The target is an Rrf2 family transcriptional regulator.

Target sequence: MKLTSYTNFALRSLQLAALKSPELIRVDDVVRVHGLARPHIVKIVHELGVAGYVVTQRGRNGGFRLGKPAKEIVIGDVVRLTEGPLDLVECFNPEKNTCPLIGICKLSRALQKATRAFMDVLDDLTLADIAANRDDLLARIAPLEEGIVAPMRNAR

Starting binder: GEERFYELMLKYAREFKKILEREVSSKAIRERLLRAFTSFNMNMWIHGGSSVIFDDLAKEMAKLFKELGVSKAVLNDFLNLVKKVIEEQ

Predicted complex (target, then binder):
């Protein structure tokens, strides 16, 4: 099972927003701290805004901030928003599944149970939990935000 | 738990099979939709009955039923039986 870059960018955008809450942050802040692809973050912020996870503000001084308390943002729900049904195997895709053994297959039952265990972990995790060591996280990102540390990807 | 889920899924799969036998003449289509019913329920159990996942899968089923020429009434029966599997756990 592999989460997409889109999901990673969504979670990292929310993480930074939680660390800076209630202040607005910009897409460029996420890019600067995490080295993520800027064009994808714009689309992600829009989707998160439609879902109520962030509030956006347009214009030169625009940005986004959390749209609800971090303790109310369940990580499993964010992953469902960005990944959809998690088509780990065709068996779980009702449109595409062609296997005649569905329902009685011990392999598909084992994989179903494993996928649920993955989601159960994320369903017990909130954005507040992943931002709980706020002071340590902020100390780590401060040099990146100020430009004191050279850009990792293209500095050499 | 898991055993209760499979008990309910099999119960309502049998009910859906009866609906398909009345409403859908093609054996191949009936078998395809019965497998889709099972897969849908397995995915719903993975996600603890999430309404977001239900809505996503329901959109895919609406598209599939339309492509196969199966009525919206049968689609509604499909989705209502899935809800029963979720609710009775």
């Amino acid at each position: 099972m592999k989460l997409t870059s889109y999901t990673n960018f969504a979670l990292r955008s929310l993480q930074l927003a939680a660390l800076k809450s209630p202040e607005l942050i910009r897409v460029d802040d996420v890019v600067r701290v995490h080295g993520l692809a800027r064009p994808h973050i714009v689309k992600i912020v829009h989707e998160l805004g439609v879902a109520g996870y962030v509030v956006t503000q347009r214009g030169r001084n625009g940005g986004f901030r959390l749209g609800k308390p971090a303790k109310e943002i369940v990580i499993g729900d964010v992953v469902r928003l960005t990944e959809g049904p998690l088509d780990l195997v065709e068996c779980f895709n009702p449109e595409k599944n062609t296997c005649p053994l569905i329902g009685i297959c011990k392999l598909s039952r084992a994989l179903q149970k494993a996928t649920r265990a993955f989601m159960d972990v994320l369903d017990d995790l909130t954005l507040a939990d992943i931002a709980a060591n706020r002071d340590d996280l902020l100390a780590r990102i401060a040099p990146l935000e100020e430009g004191i540390v050279a850009p990792m990807r293209n500095a050499r | 738990g898991e055993e209760r889920f499979y008990e309910l899924m099999l119960k309502y799969a049998r009910e859906f099979k009866k609906i398909l036998e009345r409403e859908v003449s093609s054996k191949a289509i009936r078998e395809r939709l019965l497998r889709a019913f099972t897969s849908f329920n397995m995915n719903m159990w993975i996600h603890g009955g999430s309404s977001v996942i239900f809505d996503d899968l329901a959109k895919e089923m609406a598209k599939l039923f339309k492509e196969l020429g199966v009525s919206k009434a049968v689609l509604n029966d499909f989705l209502n039986l899935v809800k029963k599997v979720i609710e009775e756990q």

Every structure and binding outcome here is a computer prediction, and none has been measured.

## Variant 1

How is binding affected by L10H, T38I and N43Q in the binder?

Prediction: Very positively. In the binder's first helix, L10 has no stable contact, while H10 rests against target G103 and hydrogen-bonds to its backbone. In the second helix, I38 keeps threonine's contact with target I102. The longer Q43 retains asparagine's hold on target F92 and adds hydrogen bonds to D87 and the L86 backbone. The new polar contacts plausibly help, though the credit can't be divided. This variant becomes the incumbent, the design to build on and beat.

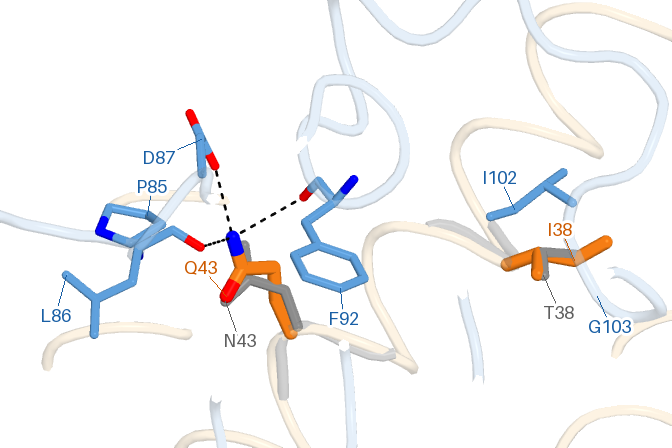
N43Q and T38I near target L86, D87, F92 and I102, with old side chains gray, new ones orange and target residues blue. Throughout, dashed lines are the polar contacts of just the one model drawn; the discussion ignores those that don't recur across predictions.

## Variant 2

Does binding survive A36W, I38L and S39T intact?

Prediction: No, it weakens sharply. All three sit in helix 2. L38 still meets target I102, and W36 extends alanine's contact with target P94 to E95. But T39 loses serine's hydrogen bond to the target's C91 backbone, and binder R32, F40 and M42 also give up contacts. The added bulk may fit poorly against this target loop.

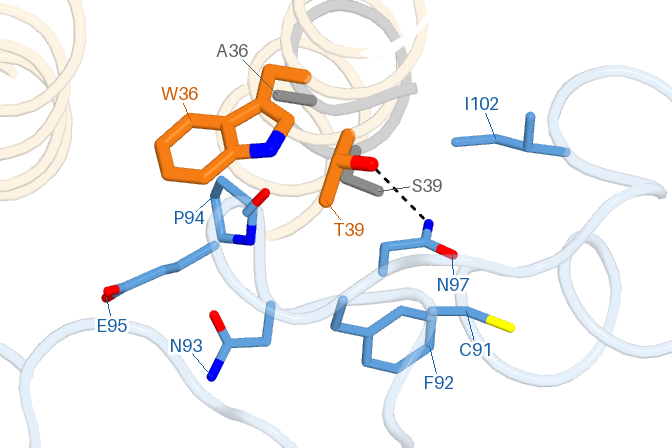
S39T and A36W beside target C91, P94, E95 and N97.

## Variant 3

True or false: Y6F, Q43R and L64Y would boost affinity.

Prediction: False; affinity goes down. Lacking a hydroxyl, F6 loses the hydrogen bond to target Q112. R43 forms a salt bridge with target D87 but drops glutamine's bond to the L86 backbone. In helix 3, Y64 leans on target E95, which leucine only grazes. The gains apparently don't cover the losses.

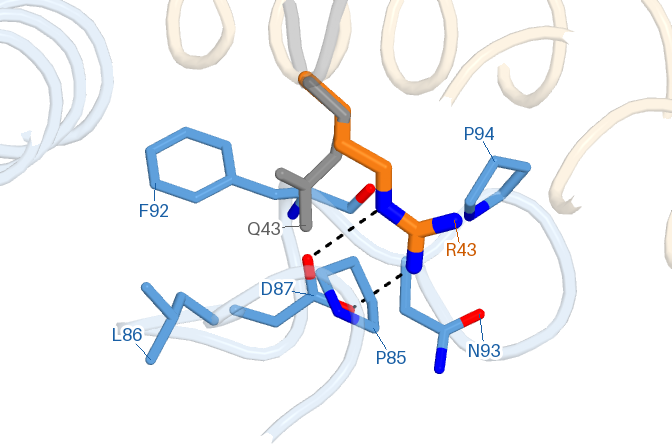
Q43R among target P85, L86, D87 and F92.

## Variant 4

Is a colleague right that E2H, R35Y and Q43H make a poorer binder than the incumbent?

Prediction: Yes, much poorer. The mutations remove E2's salt bridges to target R109 and K113, and replace both R35, against target I102, and the hydrogen-bonding Q43. No reliable bound arrangement emerges, so contacts can't identify the cause.

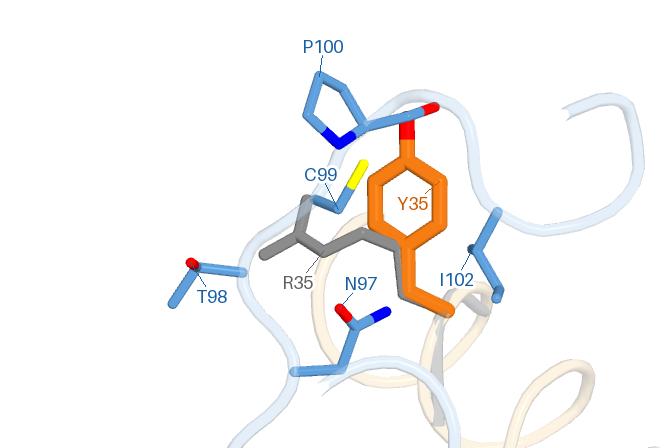
R35Y near target P100 and I102, with the variant laid onto the earlier design's pose.

## Variant 5

What do E3R, Y6F and L57Y do to binding?

Prediction: They hurt it badly. Reversing the charge at binder position 3 removes a salt bridge to target R109, and F6 again lacks the bond to target Q112. In helix 3, Y57 keeps leucine's packing on target P85 and P94 and bonds to D87, but binder Q43 loses its link to target L86.

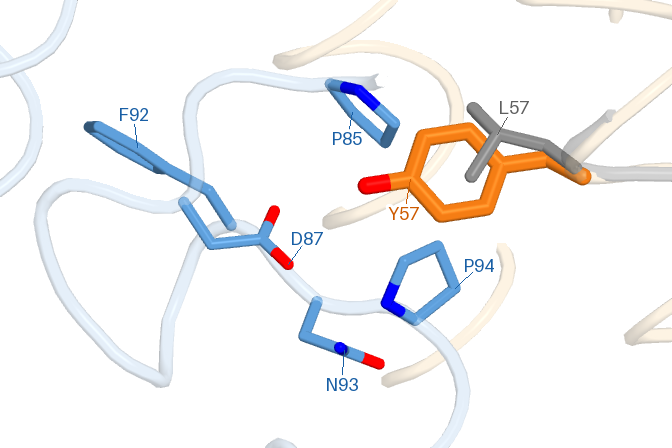
L57Y next to target P85, D87 and P94.

## Variant 6

Does binding come through S39W, M42T and S50M unharmed?

Prediction: No, it is far weaker. In the incumbent, little S39 hydrogen-bonds to target C91 and N97, M42 nestles among target F92, I102, S108 and Q112, and loop residue S50 just brushes target R80. Tryptophan may be too large and threonine too short, but the variant's placement is too uncertain to tell.

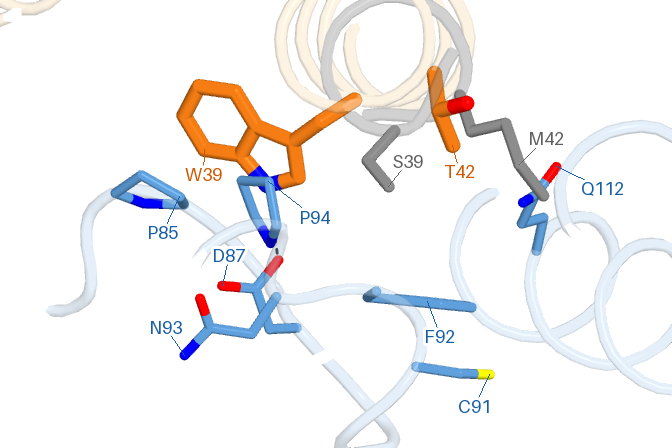
S39W and M42T with target C91, F92, P94 and Q112.

## Variant 7

True or false: F40Y and I53Q would tighten binding.

Prediction: False; binding loosens. Y40 sits on target P94 as phenylalanine does. In helix 3, isoleucine covers target R80, G84 and P85, but Q53 keeps only R80, and binder Q43 and H47 lose contacts too. This patch probably prefers a nonpolar side chain.

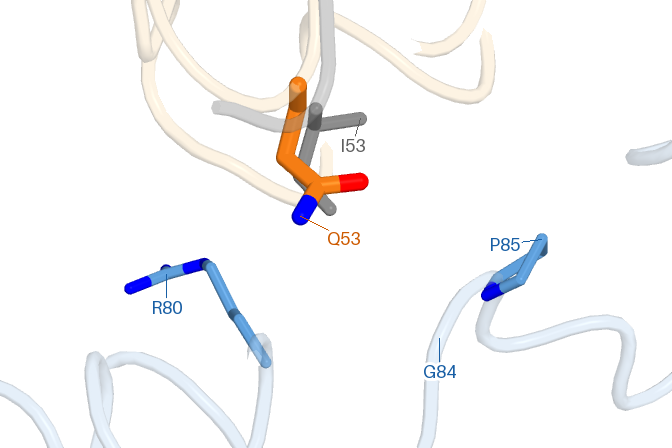
I53Q facing target R80, G84 and P85.

## Variant 8

Is it true that S39I, M42W and H47E leave the binder weaker than the incumbent?

Prediction: Yes, by a wide margin. Isoleucine can't make S39's side-chain hydrogen bonds, and tryptophan is bulkier and stiffer than M42. Glutamate replaces H47, which bonds to target R80 and packs against L86 and M119. The model finds no dependable docking, so any of these could be responsible.

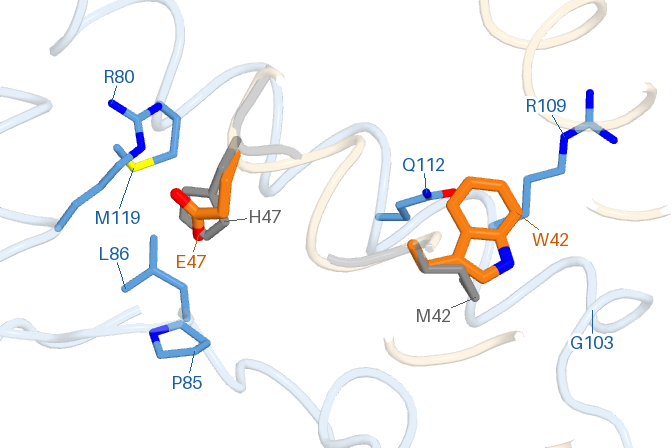
M42W and H47E near target R80, L86, Q112 and M119, with the variant laid onto the earlier design's pose.

## Variant 9

How does binding respond to A36G, M42V and Q43M?

Prediction: Negatively. Without alanine's methyl group, G36 hardly reaches target P94. The short V42 keeps target Q112 but loses F92, I102 and S108. M43 packs against the target's loop without glutamine's hydrogen bonds. Each mutation thins helix 2's grip, which likely explains the drop.

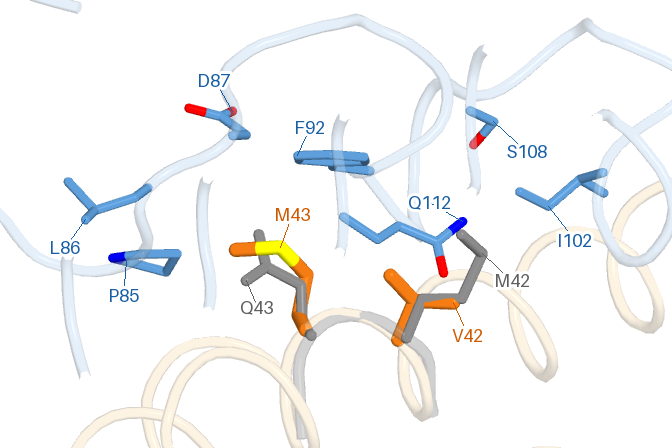
Q43M and M42V with target L86, D87, F92, I102 and Q112.

## Variant 10

Does binding hold up under E3D, A36L and E60Q?

Prediction: No, it weakens. D3 keeps the salt bridge to target R109, L36 stays on target P94, and Q60 removes a negative charge near target E95. Binder R32 loses its bond to the E95 backbone, but otherwise the contacts explain little.

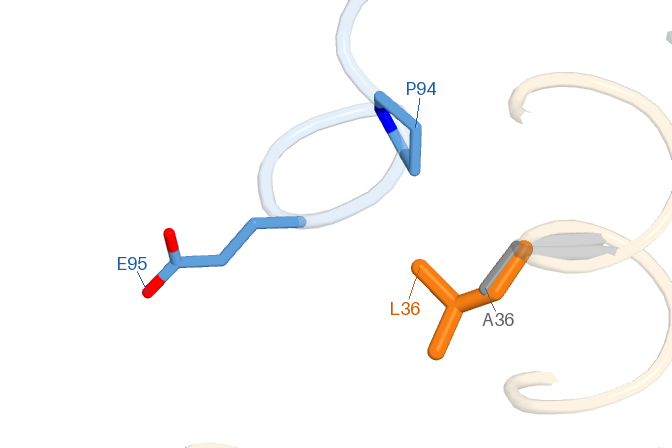
A36L beside target P94 and E95.

## Variant 11

True or false: H10Q and R35Y would raise affinity.

Prediction: False; affinity falls. Y35 adds target P100 to arginine's contact with I102, while Q10 gives up histidine's packing and backbone hydrogen bond at target G103. That hints that H10 matters, though tyrosine may carry its own cost.

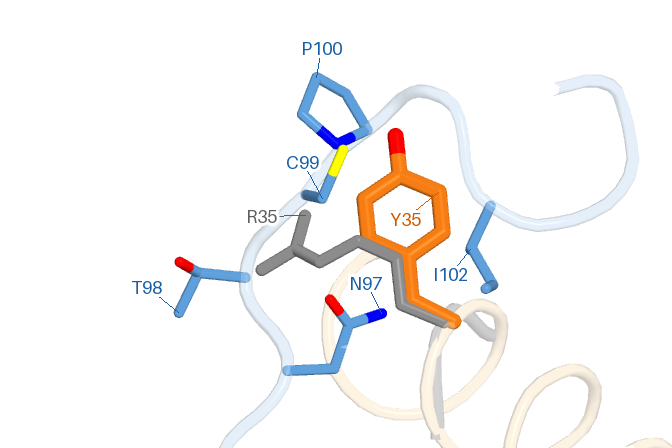
R35Y alongside target P100 and I102.

## Variant 12

A colleague expects Y6W, W45E and I46T to bind more poorly than the incumbent. Is that so?

Prediction: Yes, binding is weaker. W6 reaches target G103 but loses the bond to Q112. In helix 2, E45 trades tryptophan's broad packing on target Q112, K113 and R116 for a salt bridge to R116. T46 bonds to target Q112 but leaves F92. The polar contacts seem a poor substitute for the lost packing.

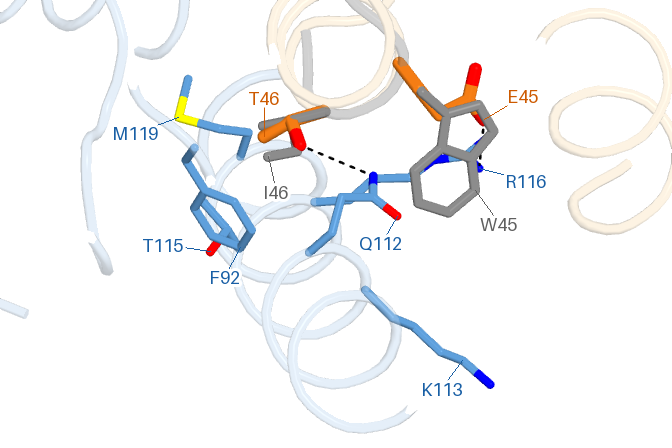
I46T and W45E against target F92, Q112, K113 and R116.

## Variant 13

How is binding affected by S39Q and Q43R?

Prediction: Negatively. Q39 keeps the bond to the target's C91 backbone and reaches F92 and I102, but loses N97. R43 again pairs with target D87 and lets go of L86. Binder R32, F40 and I53 shed contacts, suggesting that the longer side chains disturb the fit.

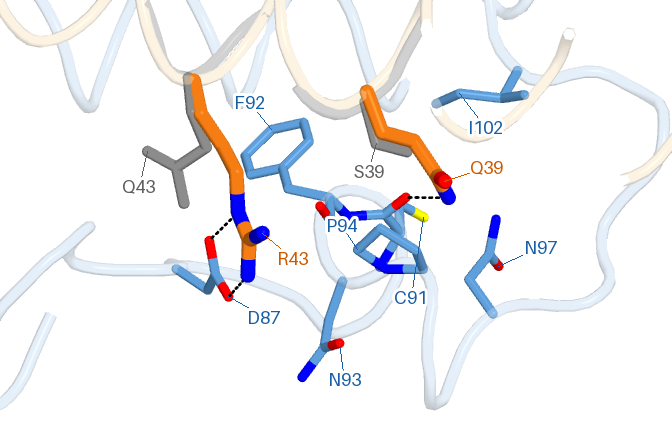
S39Q and Q43R near target D87, C91, F92 and N97.

## Variant 14

Does binding survive F5Y, Y6H and R35L intact?

Prediction: No, it declines. In helix 1, Y5 gains a hydrogen bond to target Q112, while H6 loses that bond and makes one to target R109. L35 spreads beyond target I102 to T98 and C99. Binder E2 packs less against target R109, but the contacts offer no clear explanation.

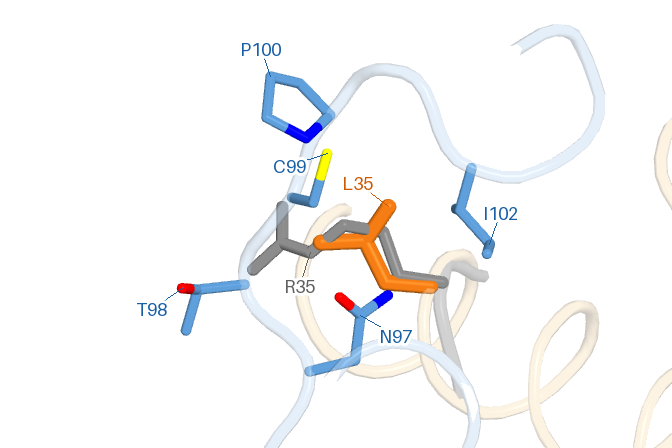
R35L with target T98, C99 and I102.

## Variant 15

True or false: G48K and E60R would boost affinity.

Prediction: True, affinity goes up. In the loop after helix 2, G48 has no lasting contact, whereas K48 forms salt bridges with target D120 and D123, despite lying against the positive R116. In helix 3, R60 turns a like-charge encounter with target E95 into a salt bridge and packs on P85. Better charge matching is the likely reason, and this pair joins the incumbent.

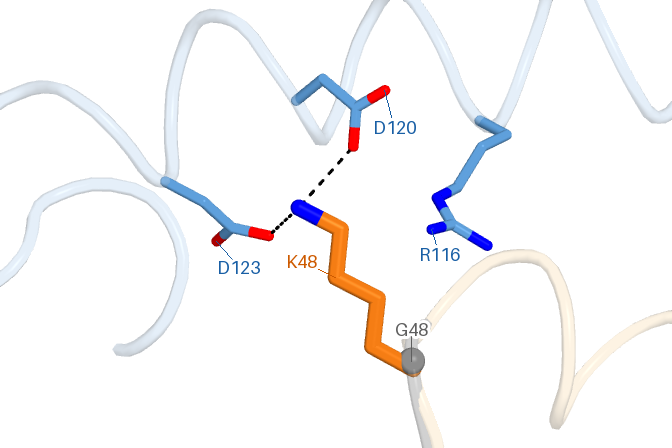
G48K near target R116, D120 and D123.

## Variant 16

Is a colleague right that E2Q, V52L and I86V bind more poorly than the incumbent?

Prediction: No, they bind more strongly. Q2 gives up glutamate's salt bridges to target R109 and K113, but hydrogen-bonds to Q112 and the R109 backbone. In helix 3, L52 settles on target R80 and L81, which valine only skims. Binder position 86, in helix 4, has no stable target contact either way. The new bonds, the fuller packing or both may account for the gain, and all three mutations are kept.

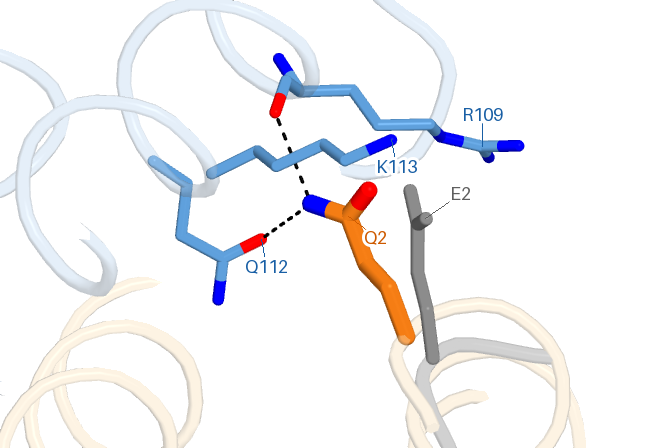
E2Q beside target R109, Q112 and K113.

## What this target wants

The best design is variant 16, which carries E2Q, L10H, T38I, N43Q, G48K, V52L, E60R and I86V. It has a confidently modelled interface and is predicted to bind far better than the starting binder.

Final binder: GQERFYELMHKYAREFKKILEREVSSKAIRERLLRAFISFNMQMWIHKGSSLIFDDLAKRMAKLFKELGVSKAVLNDFLNLVKKVVEEQ

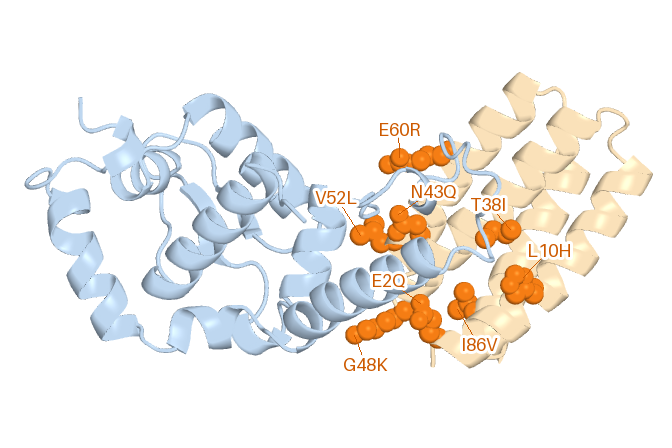
The final complex, with the target pale blue, the binder pale orange and side chains changed from the start as orange spheres.

Mutations always came in groups, so preferences at single positions are inferences. The binder's second helix carries the interface. There the predictions favor small A36 and S39 against the target's C91–P94 stretch, and Q43 for hydrogen bonds to target L86, D87 and F92. They also favor substantial nonpolar side chains at I38, M42, W45 and I46, covering target I102, F92 and the helix around Q112, with H47 against target R80.

Around that core, they favor hydrogen bonders at binder Q2, Y6 and H10, nonpolar L52, I53 and L57 over target R80, L81 and P85, and positive K48 and R60 opposite target D120, D123 and E95.

They disfavor enlarging binder positions 36 and 39, shortening 42, replacing Y6 or Q43, and making 45, 46 or 53 polar. A salt bridge alone is no guarantee: those from binder R43 and E45 displace other contacts, and both appear only in variants predicted to bind more weakly.